# A nanobody against a MerR-family regulator

The target is a MerR-family transcriptional regulator from Thermobaculum terrenum, possibly a single domain of it. The site is a largely helical, hydrophobic surface bordered by charged residues.

Target sequence: MDQDKRLTYYRIETASQVVGMPPATIRYYARVGLVRTRREGREELLDEQEIARLRRIRRLREDLGINTAGVEVVMRLLDELESLRARLAETR

Starting nanobody: EVQLVESGGGLVQAGGSLRLFCAASGFDDDYLFTAWLRQAPGKRREWVALILRGGNTLYADSVKDRFTISRDNAKNTVSLQMNSLKPEDTAIYFCARLYPNNQVLWGQGTQVTVSS

The predicted pose of the binder on its target:
Amino acid sequence: MDQDKRLTYYRIETASQVVGMPPATIRYYARVGLVRTRREGREELLDEQEIARLRRIRRLREDLGINTAGVEVVMRLLDELESLRARLAETR
Amino acid sequence: EVQLVESGGGLVQAGGSLRLFCAASGFDDDYLFTAWLRQAPGKRREWVALILRGGNTLYADSVKDRFTISRDNAKNTVSLQMNSLKPEDTAIYFCARLYPNNQVLWGQGTQVTVSS
Repeated sequence: MDQDKRLTYYRIETASQVVGMPPATIRYYARVGLVRTRREGREELLDEQEIARLRRIRRLREDLGINTAGVEVVMRLLDELESLRARLAETR
Repeated sequence: EVQLVESGGGLVQAGGSLRLFCAASGFDDDYLFTAWLRQAPGKRREWVALILRGGNTLYADSVKDRFTISRDNAKNTVSLQMNSLKPEDTAIYFCARLYPNNQVLWGQGTQVTVSS
């Protein structure tokens, strides 16, 4: 019996259940670049980092009521902020 | 434990101004942004404005050019200057913070009432 490696990657349907987001919406976010997917055969997969990104997007839309265009801007700004902070930590 | 407390709400006539404040208790250097939201009676809670720790701001279309969000790090506060108020701005206003783990910390809210 091979080791179970599925905990590293999620199918879109599984990500939909875990995050509480329709699969079509997840596919849209992948297409516009808000999350990244990896294709393996017929499957489009997300890792745990991308699941966390979907949860953030859901939080922004559902809890804070930010529309899709605003979510795209906020996510870009947050990515830029976290990238800058990572560079500063390296250079001390 | 960090807590958010709103203040500055009240009754104002249409066309008037108010300034809201969101004070954070204790030092908190781990949040991503602070936001203002509002909820009118019988309506869903909606965002109003947010300010990222880096200083960038974003506004909902309904308040753009009338409201200004700003941060005073020395006083550990975020404020919302609201100008040209309309009766449609009547709501309970909440401040909130989003954290890297996707948790949201909410304040208790402050009432703003704009009379016609």

Target L60, L64, V73, V74, L77, L78 and L81, with the loop residue I66, form the nonpolar middle. Target R55, R56, R59 and D63 line one border, and E82 and R85 another.

Numbering is sequential along each chain, and all mutations are in the binder. Each mutant is made from the incumbent, the best design so far. All structures and outcomes are computed predictions, untested by experiment.

## The CDR loops and the target's arginines

The first mutant is L32->I + L50->F + R53->S + Y99->V. Binder L32 rests on target L78, and R53 lies near target R85; L50 grazes target I66 and V74, and Y99 target R56. Predicted affinity is far lower. The mutant cannot be placed reliably, so no contacts explain the loss.

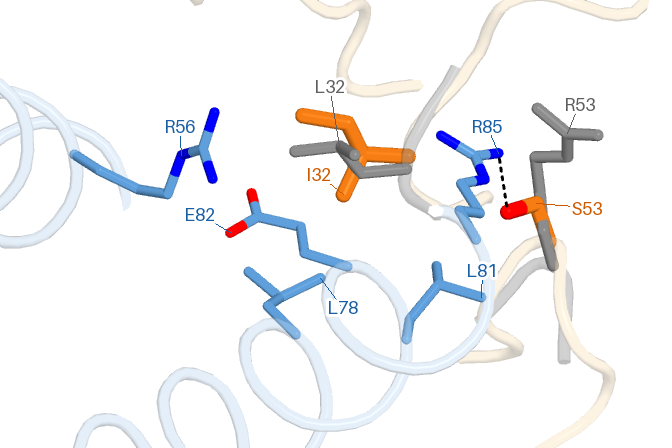
L32->I and R53->S are shown near target L78 and R85, with old side chains gray, new ones orange and target residues blue. Here and below, any dashes link polar atoms that lie close in one sampled model; the text follows the consensus of the predictions, so the two can differ.

Y99->M replaces a CDR3 tyrosine that only brushes target R56. The mutant scores level with the incumbent, and Y99 stays. Methionine finds no lasting partner, suggesting that the ring contributes little.

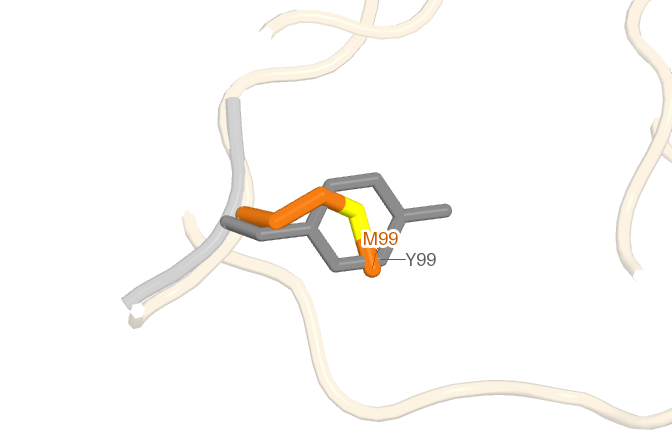
Y99->M is shown with no target residue close enough to draw.

P100->V alters a CDR3 residue whose backbone hydrogen-bonds to target R56. Predicted affinity is higher, and this mutant becomes the incumbent. The bond persists, binder F33 gains packing on target V74 and binder N102 on target R59, and binder R53 leaves the vicinity of target R85. Removing proline's constraint may let the loop settle more favorably.

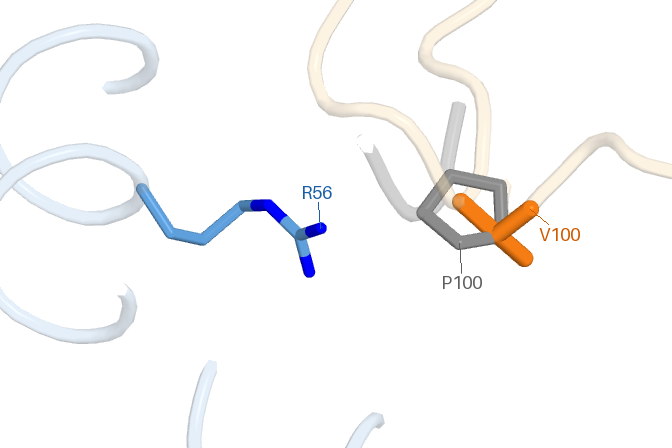
P100->V is shown beside target R56.

## The hydrophobic middle

In L58->F + L98->Y, the first leucine lies against target G70 and V73, while the second skims target R56, R59 and L60. The pair scores below the incumbent. F58 meets target V73 and L77, and Y98 hydrogen-bonds to target R56 and covers L60 and L64. Binder F33, L52 and N56 all lose packing, however, so the added bulk may displace neighbors.

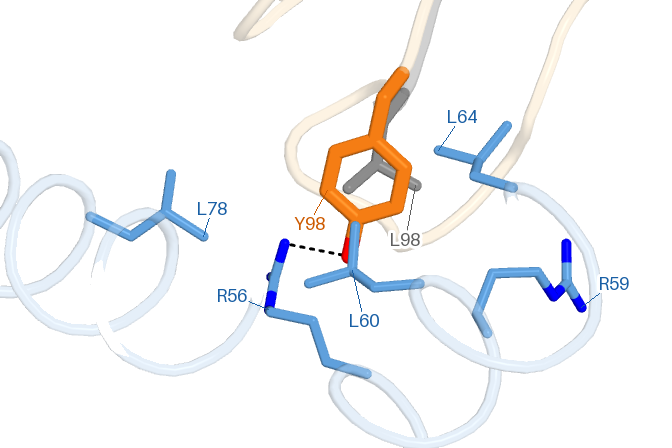
L98->Y is shown among target R56, R59, L60 and L64.

D30->N + F33->L changes a CDR1 aspartate with no steady partner and a ring seated on target L60, L64 and V74. This mutant scores above the incumbent and replaces it. N30 remains free and L33 touches that patch only lightly, but binder L98 now packs against target R59 and L60. A smaller residue may allow a closer fit, although the charge removal could also matter.

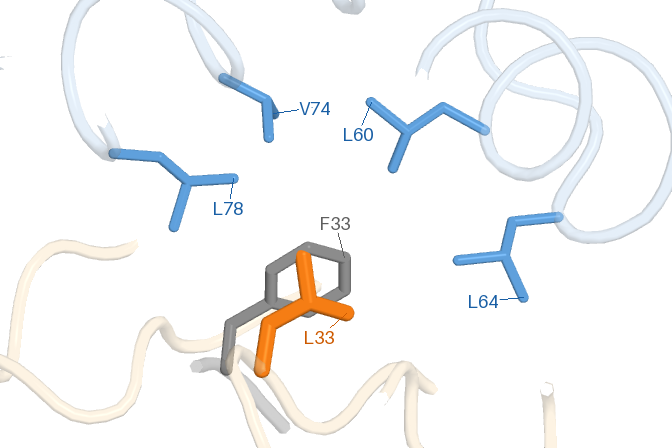
F33->L is shown facing target L60, L64, V74 and L78.

L52->F + Q103->D replaces a CDR2 leucine lying on target L77 and L78 and a glutamine without a stable contact. Predicted affinity is lower. F52 adds target V74 and D103 grazes target R59, while binder L50 loses target V74 and binder L98 loses target R59. The new contacts may come at the expense of existing ones.

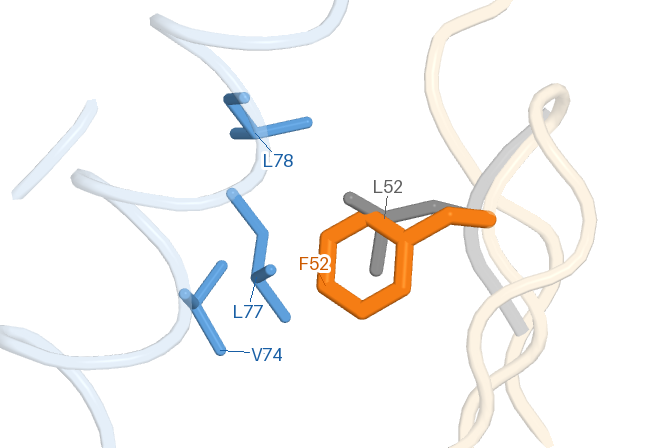
L52->F is shown with target V74, L77 and L78.

Next comes D29->F + L33->F + L52->F + Y99->Q. D29 has no steady partner, L33 skims target L60, L64 and V74, L52 sits on target L77 and L78, and Y99 brushes target R56. The combination scores below the incumbent. F33 and F52 both pack into the hydrophobic surface, but binder L50 and L98 lose their hold, possibly through crowding.

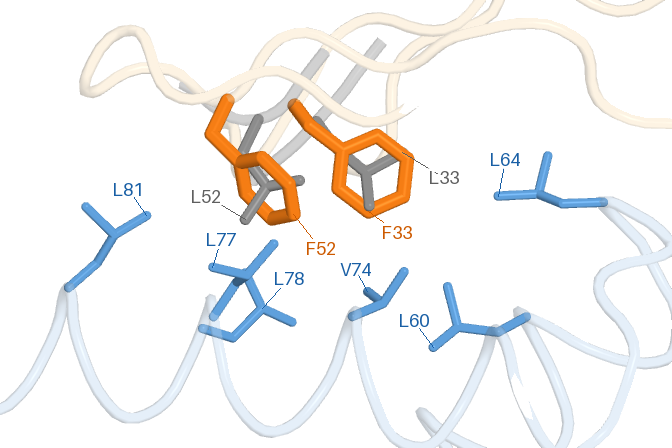
L52->F and L33->F are shown against target L60, L64, V74, L77 and L78.

N56->D + V104->I involves an asparagine resting on target L77 and a valine against target R59 and D63. Predicted affinity is essentially unchanged, and neither mutation is kept. D56 retains its partner, and the longer I104 also reaches target L64, without evident net benefit.

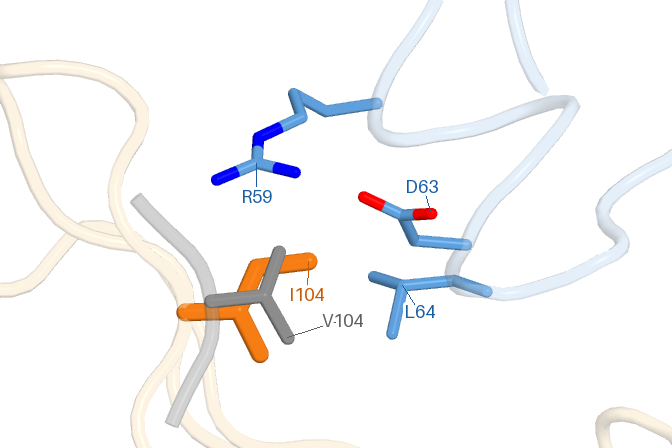
V104->I is shown beside target R59, D63 and L64.

L50->Y + N56->D pairs the same change beside target L77 with replacement of a leucine packed on target I66 and V74. The mutant scores far below the incumbent. Y50 keeps those contacts, adds target L64 and hydrogen-bonds to its backbone, so the contacts do not explain the drop. Since N56->D was tolerated in the previous pair, the bulky tyrosine is the likelier cause.

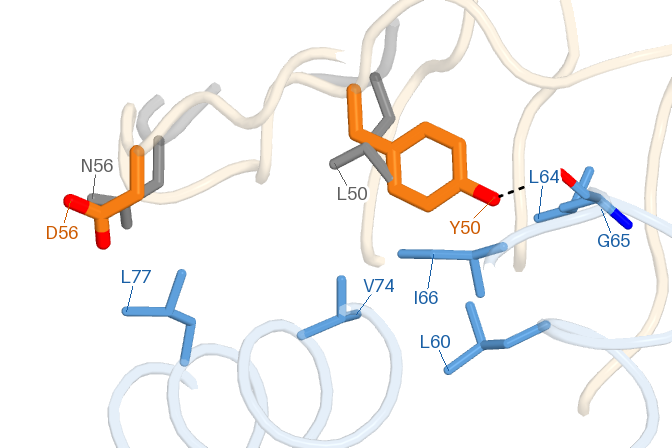
L50->Y and N56->D are shown with target L64, I66, V74 and L77.

L52->F alone enlarges the residue on target L77 and L78. Predicted affinity is lower. The ring again reaches target V74 as binder L50 loses it, and CDR3 gives up packing on target R55 and R59. In this background, leucine seems to share the surface better.

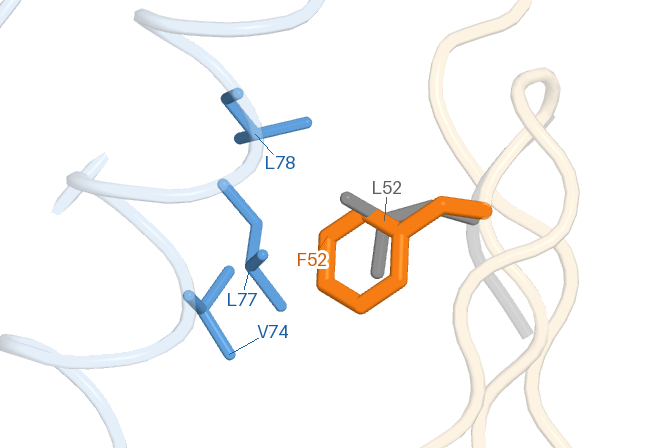
L52->F is shown over target V74, L77 and L78.

## The charged borders and adjoining pockets

In R53->T + G54->D + Q103->D + V104->I, the arginine starts near the like charge of target R85 and the glycine grazes target L81. Q103 is unengaged, and V104 contacts target R59 and D63. Predicted affinity is higher, and all four mutations carry forward.

T53 hydrogen-bonds to target R85, as does the backbone of binder Y31. D54 packs against target L81, D103 brushes target R59, and I104 adds target L64. Exchanging repulsion for a hydrogen bond plausibly helps, as may added negative charge near arginines, but no mutation is isolated.

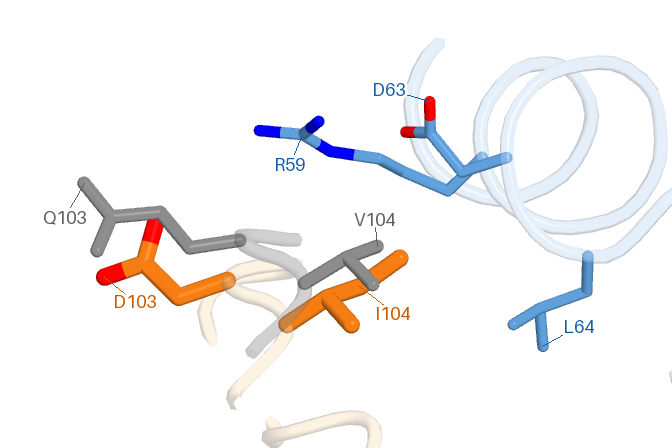
V104->I and Q103->D are shown near target R59, D63 and L64.

T53->F + I104->D replaces the threonine bonded to target R85 and the isoleucine spanning target R59, D63 and L64. The result scores far below the incumbent. F53 trades the hydrogen bond for packing on target L81. D104 forms a salt bridge with target R59 but sits near the negative target D63; repulsion and lost packing may outweigh the ion pair.

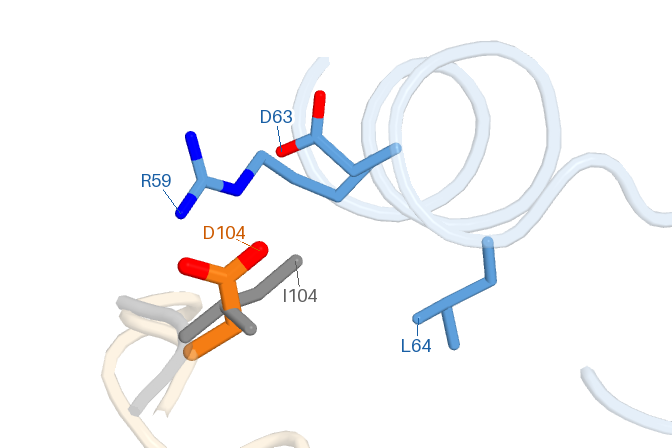
I104->D is shown with target R59, D63 and L64.

L33->F + L52->F + L58->W + I104->P changes four packing residues. L33 meets target L78; L52 target L77, L78 and L81; L58 target V73; and I104 target R59, D63 and L64. Predicted affinity is much lower. All three rings find hydrophobic partners, but P104 retains only target D63, binder D103 approaches that same acid, and binder N102 loses its hydrogen bond to target R56. Crowding and a distorted CDR3 are both plausible.

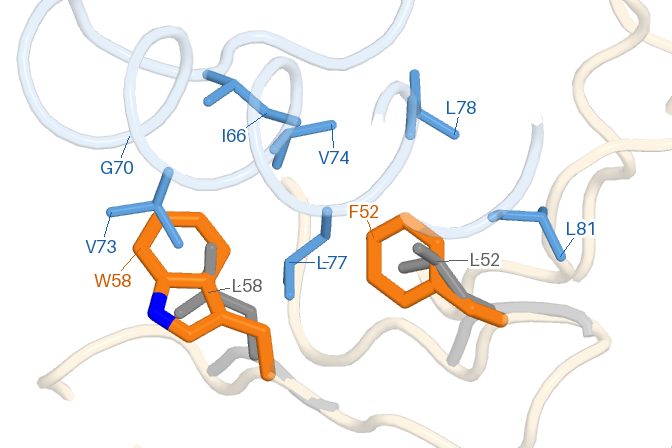
L52->F and L58->W are shown along target G70, V73, V74, L77 and L78.

D29->Y + N102->A alters an aspartate grazing target R85 and an asparagine hydrogen-bonded to target R56, R59 and the backbone of A52. The mutant scores about even with the incumbent and is set aside. Y29 remains peripheral, while A102 packs on target R55 and keeps the bond from its own backbone to target R59. The asparagine's side-chain bonds appear dispensable, or new packing offsets their loss.

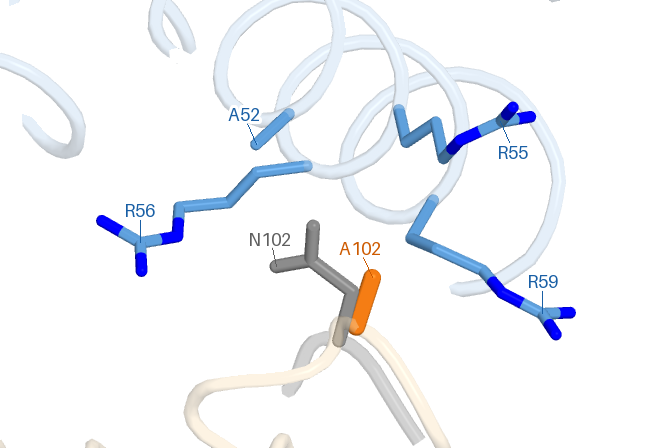
N102->A is shown among target A52, R55, R56 and R59.

L52->F + I104->V enlarges the residue on target L77, L78 and L81 and shortens the one on target R59, D63 and L64. Predicted affinity hardly moves, and the incumbent stands. F52 adds target V74, V104 keeps only target D63, and binder D29 replaces Y31 and T53 in bonding to target R85. Binder L50 loses no packing this time, which may be why the ring is tolerated.

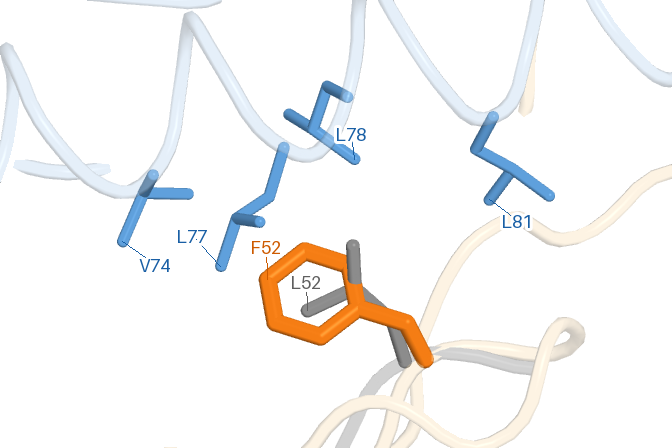
L52->F is shown against target V74, L77, L78 and L81.

L33->K + I104->T replaces the leucine on target L78 and the isoleucine on target R59, D63 and L64. This mutant scores far below the incumbent. No dependable arrangement of the complex emerges. Burying lysine's charge among leucines is probably costly, though threonine's share cannot be separated.

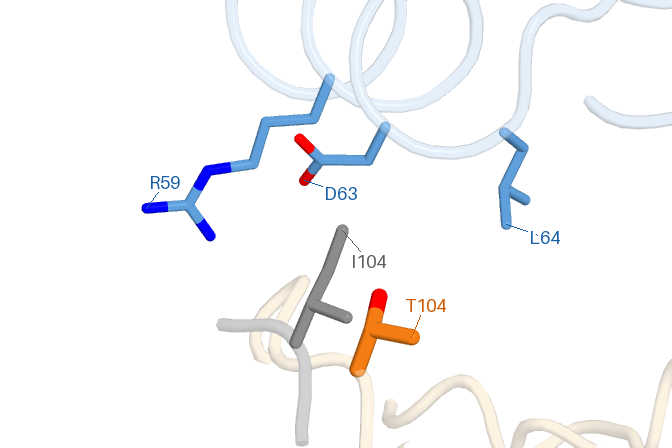
I104->T is shown near target R59, D63 and L64.

In L32->M + L50->N + L98->Y + V100->I, L32 starts on target L78 and E82, and L50 on target V74. L98 skims target R56, R59, L60 and L78, and the V100 backbone bonds to target R56. Predicted affinity is lower. M32 meets target L78 and L81, I100 keeps its bond, and Y98 gains packing and a hydrogen bond to target R56 as binder N102 loses its own. N50 scarcely reaches target I66 and V74, and its polar amide probably suits that patch poorly.

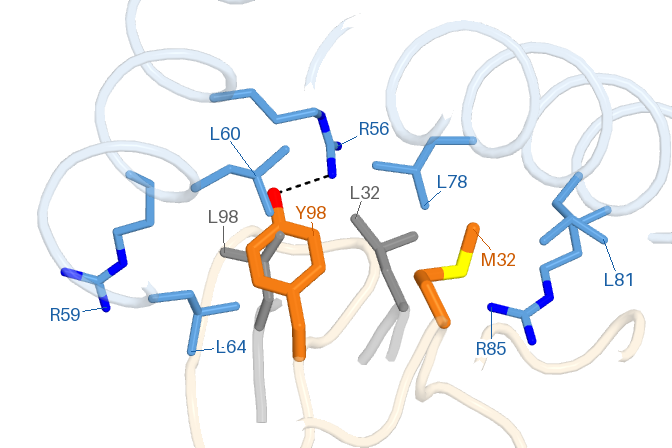
L32->M and L98->Y are shown with target R56, R59, L60, L64, L78 and L81.

## The assembled interface

The best design carries D30->N + F33->L + R53->T + G54->D + P100->V + Q103->D + V104->I. Its predicted affinity is far higher than that of the starting nanobody, and its interface is modelled with confidence.

Final nanobody: EVQLVESGGGLVQAGGSLRLFCAASGFDDNYLLTAWLRQAPGKRREWVALILTDGNTLYADSVKDRFTISRDNAKNTVSLQMNSLKPEDTAIYFCARLYVNNDILWGQGTQVTVSS

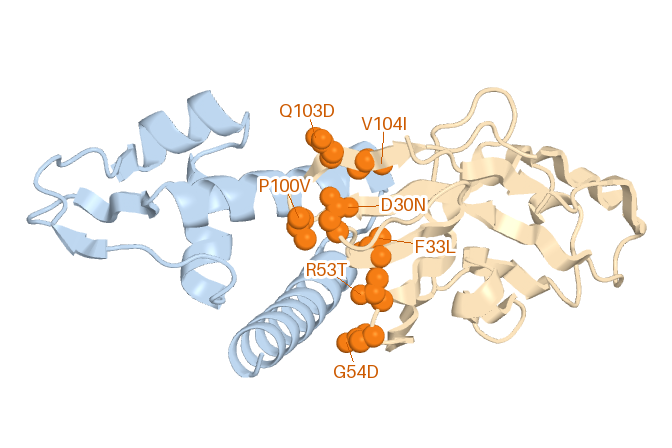
The final complex is shown with the target pale blue, the binder pale orange and side chains that differ from the start as orange spheres.

The predictions favor a binder with a moderately sized aliphatic center. Leucines at binder positions 32, 33, 50, 52 and 58 cover the target helix from V73 to E82, while framework L37, W47 and W106 cover target D63 to I66. At the borders, they favor valine over proline at binder position 100, isoleucine or valine at 104, and a small hydrogen-bonding residue at 53, accompanied by aspartates at 54 and 103. Binder positions 29, 99 and 102 appear more permissive.

The predictions disfavor designs with aromatic rings at binder positions 33, 50, 58, 98 and usually 52, asparagine at 50, lysine at 33, or aspartate, threonine or proline at 104, although most of this evidence comes from combined mutations. On this surface, a larger side chain is expected to gain little if it displaces its neighbors.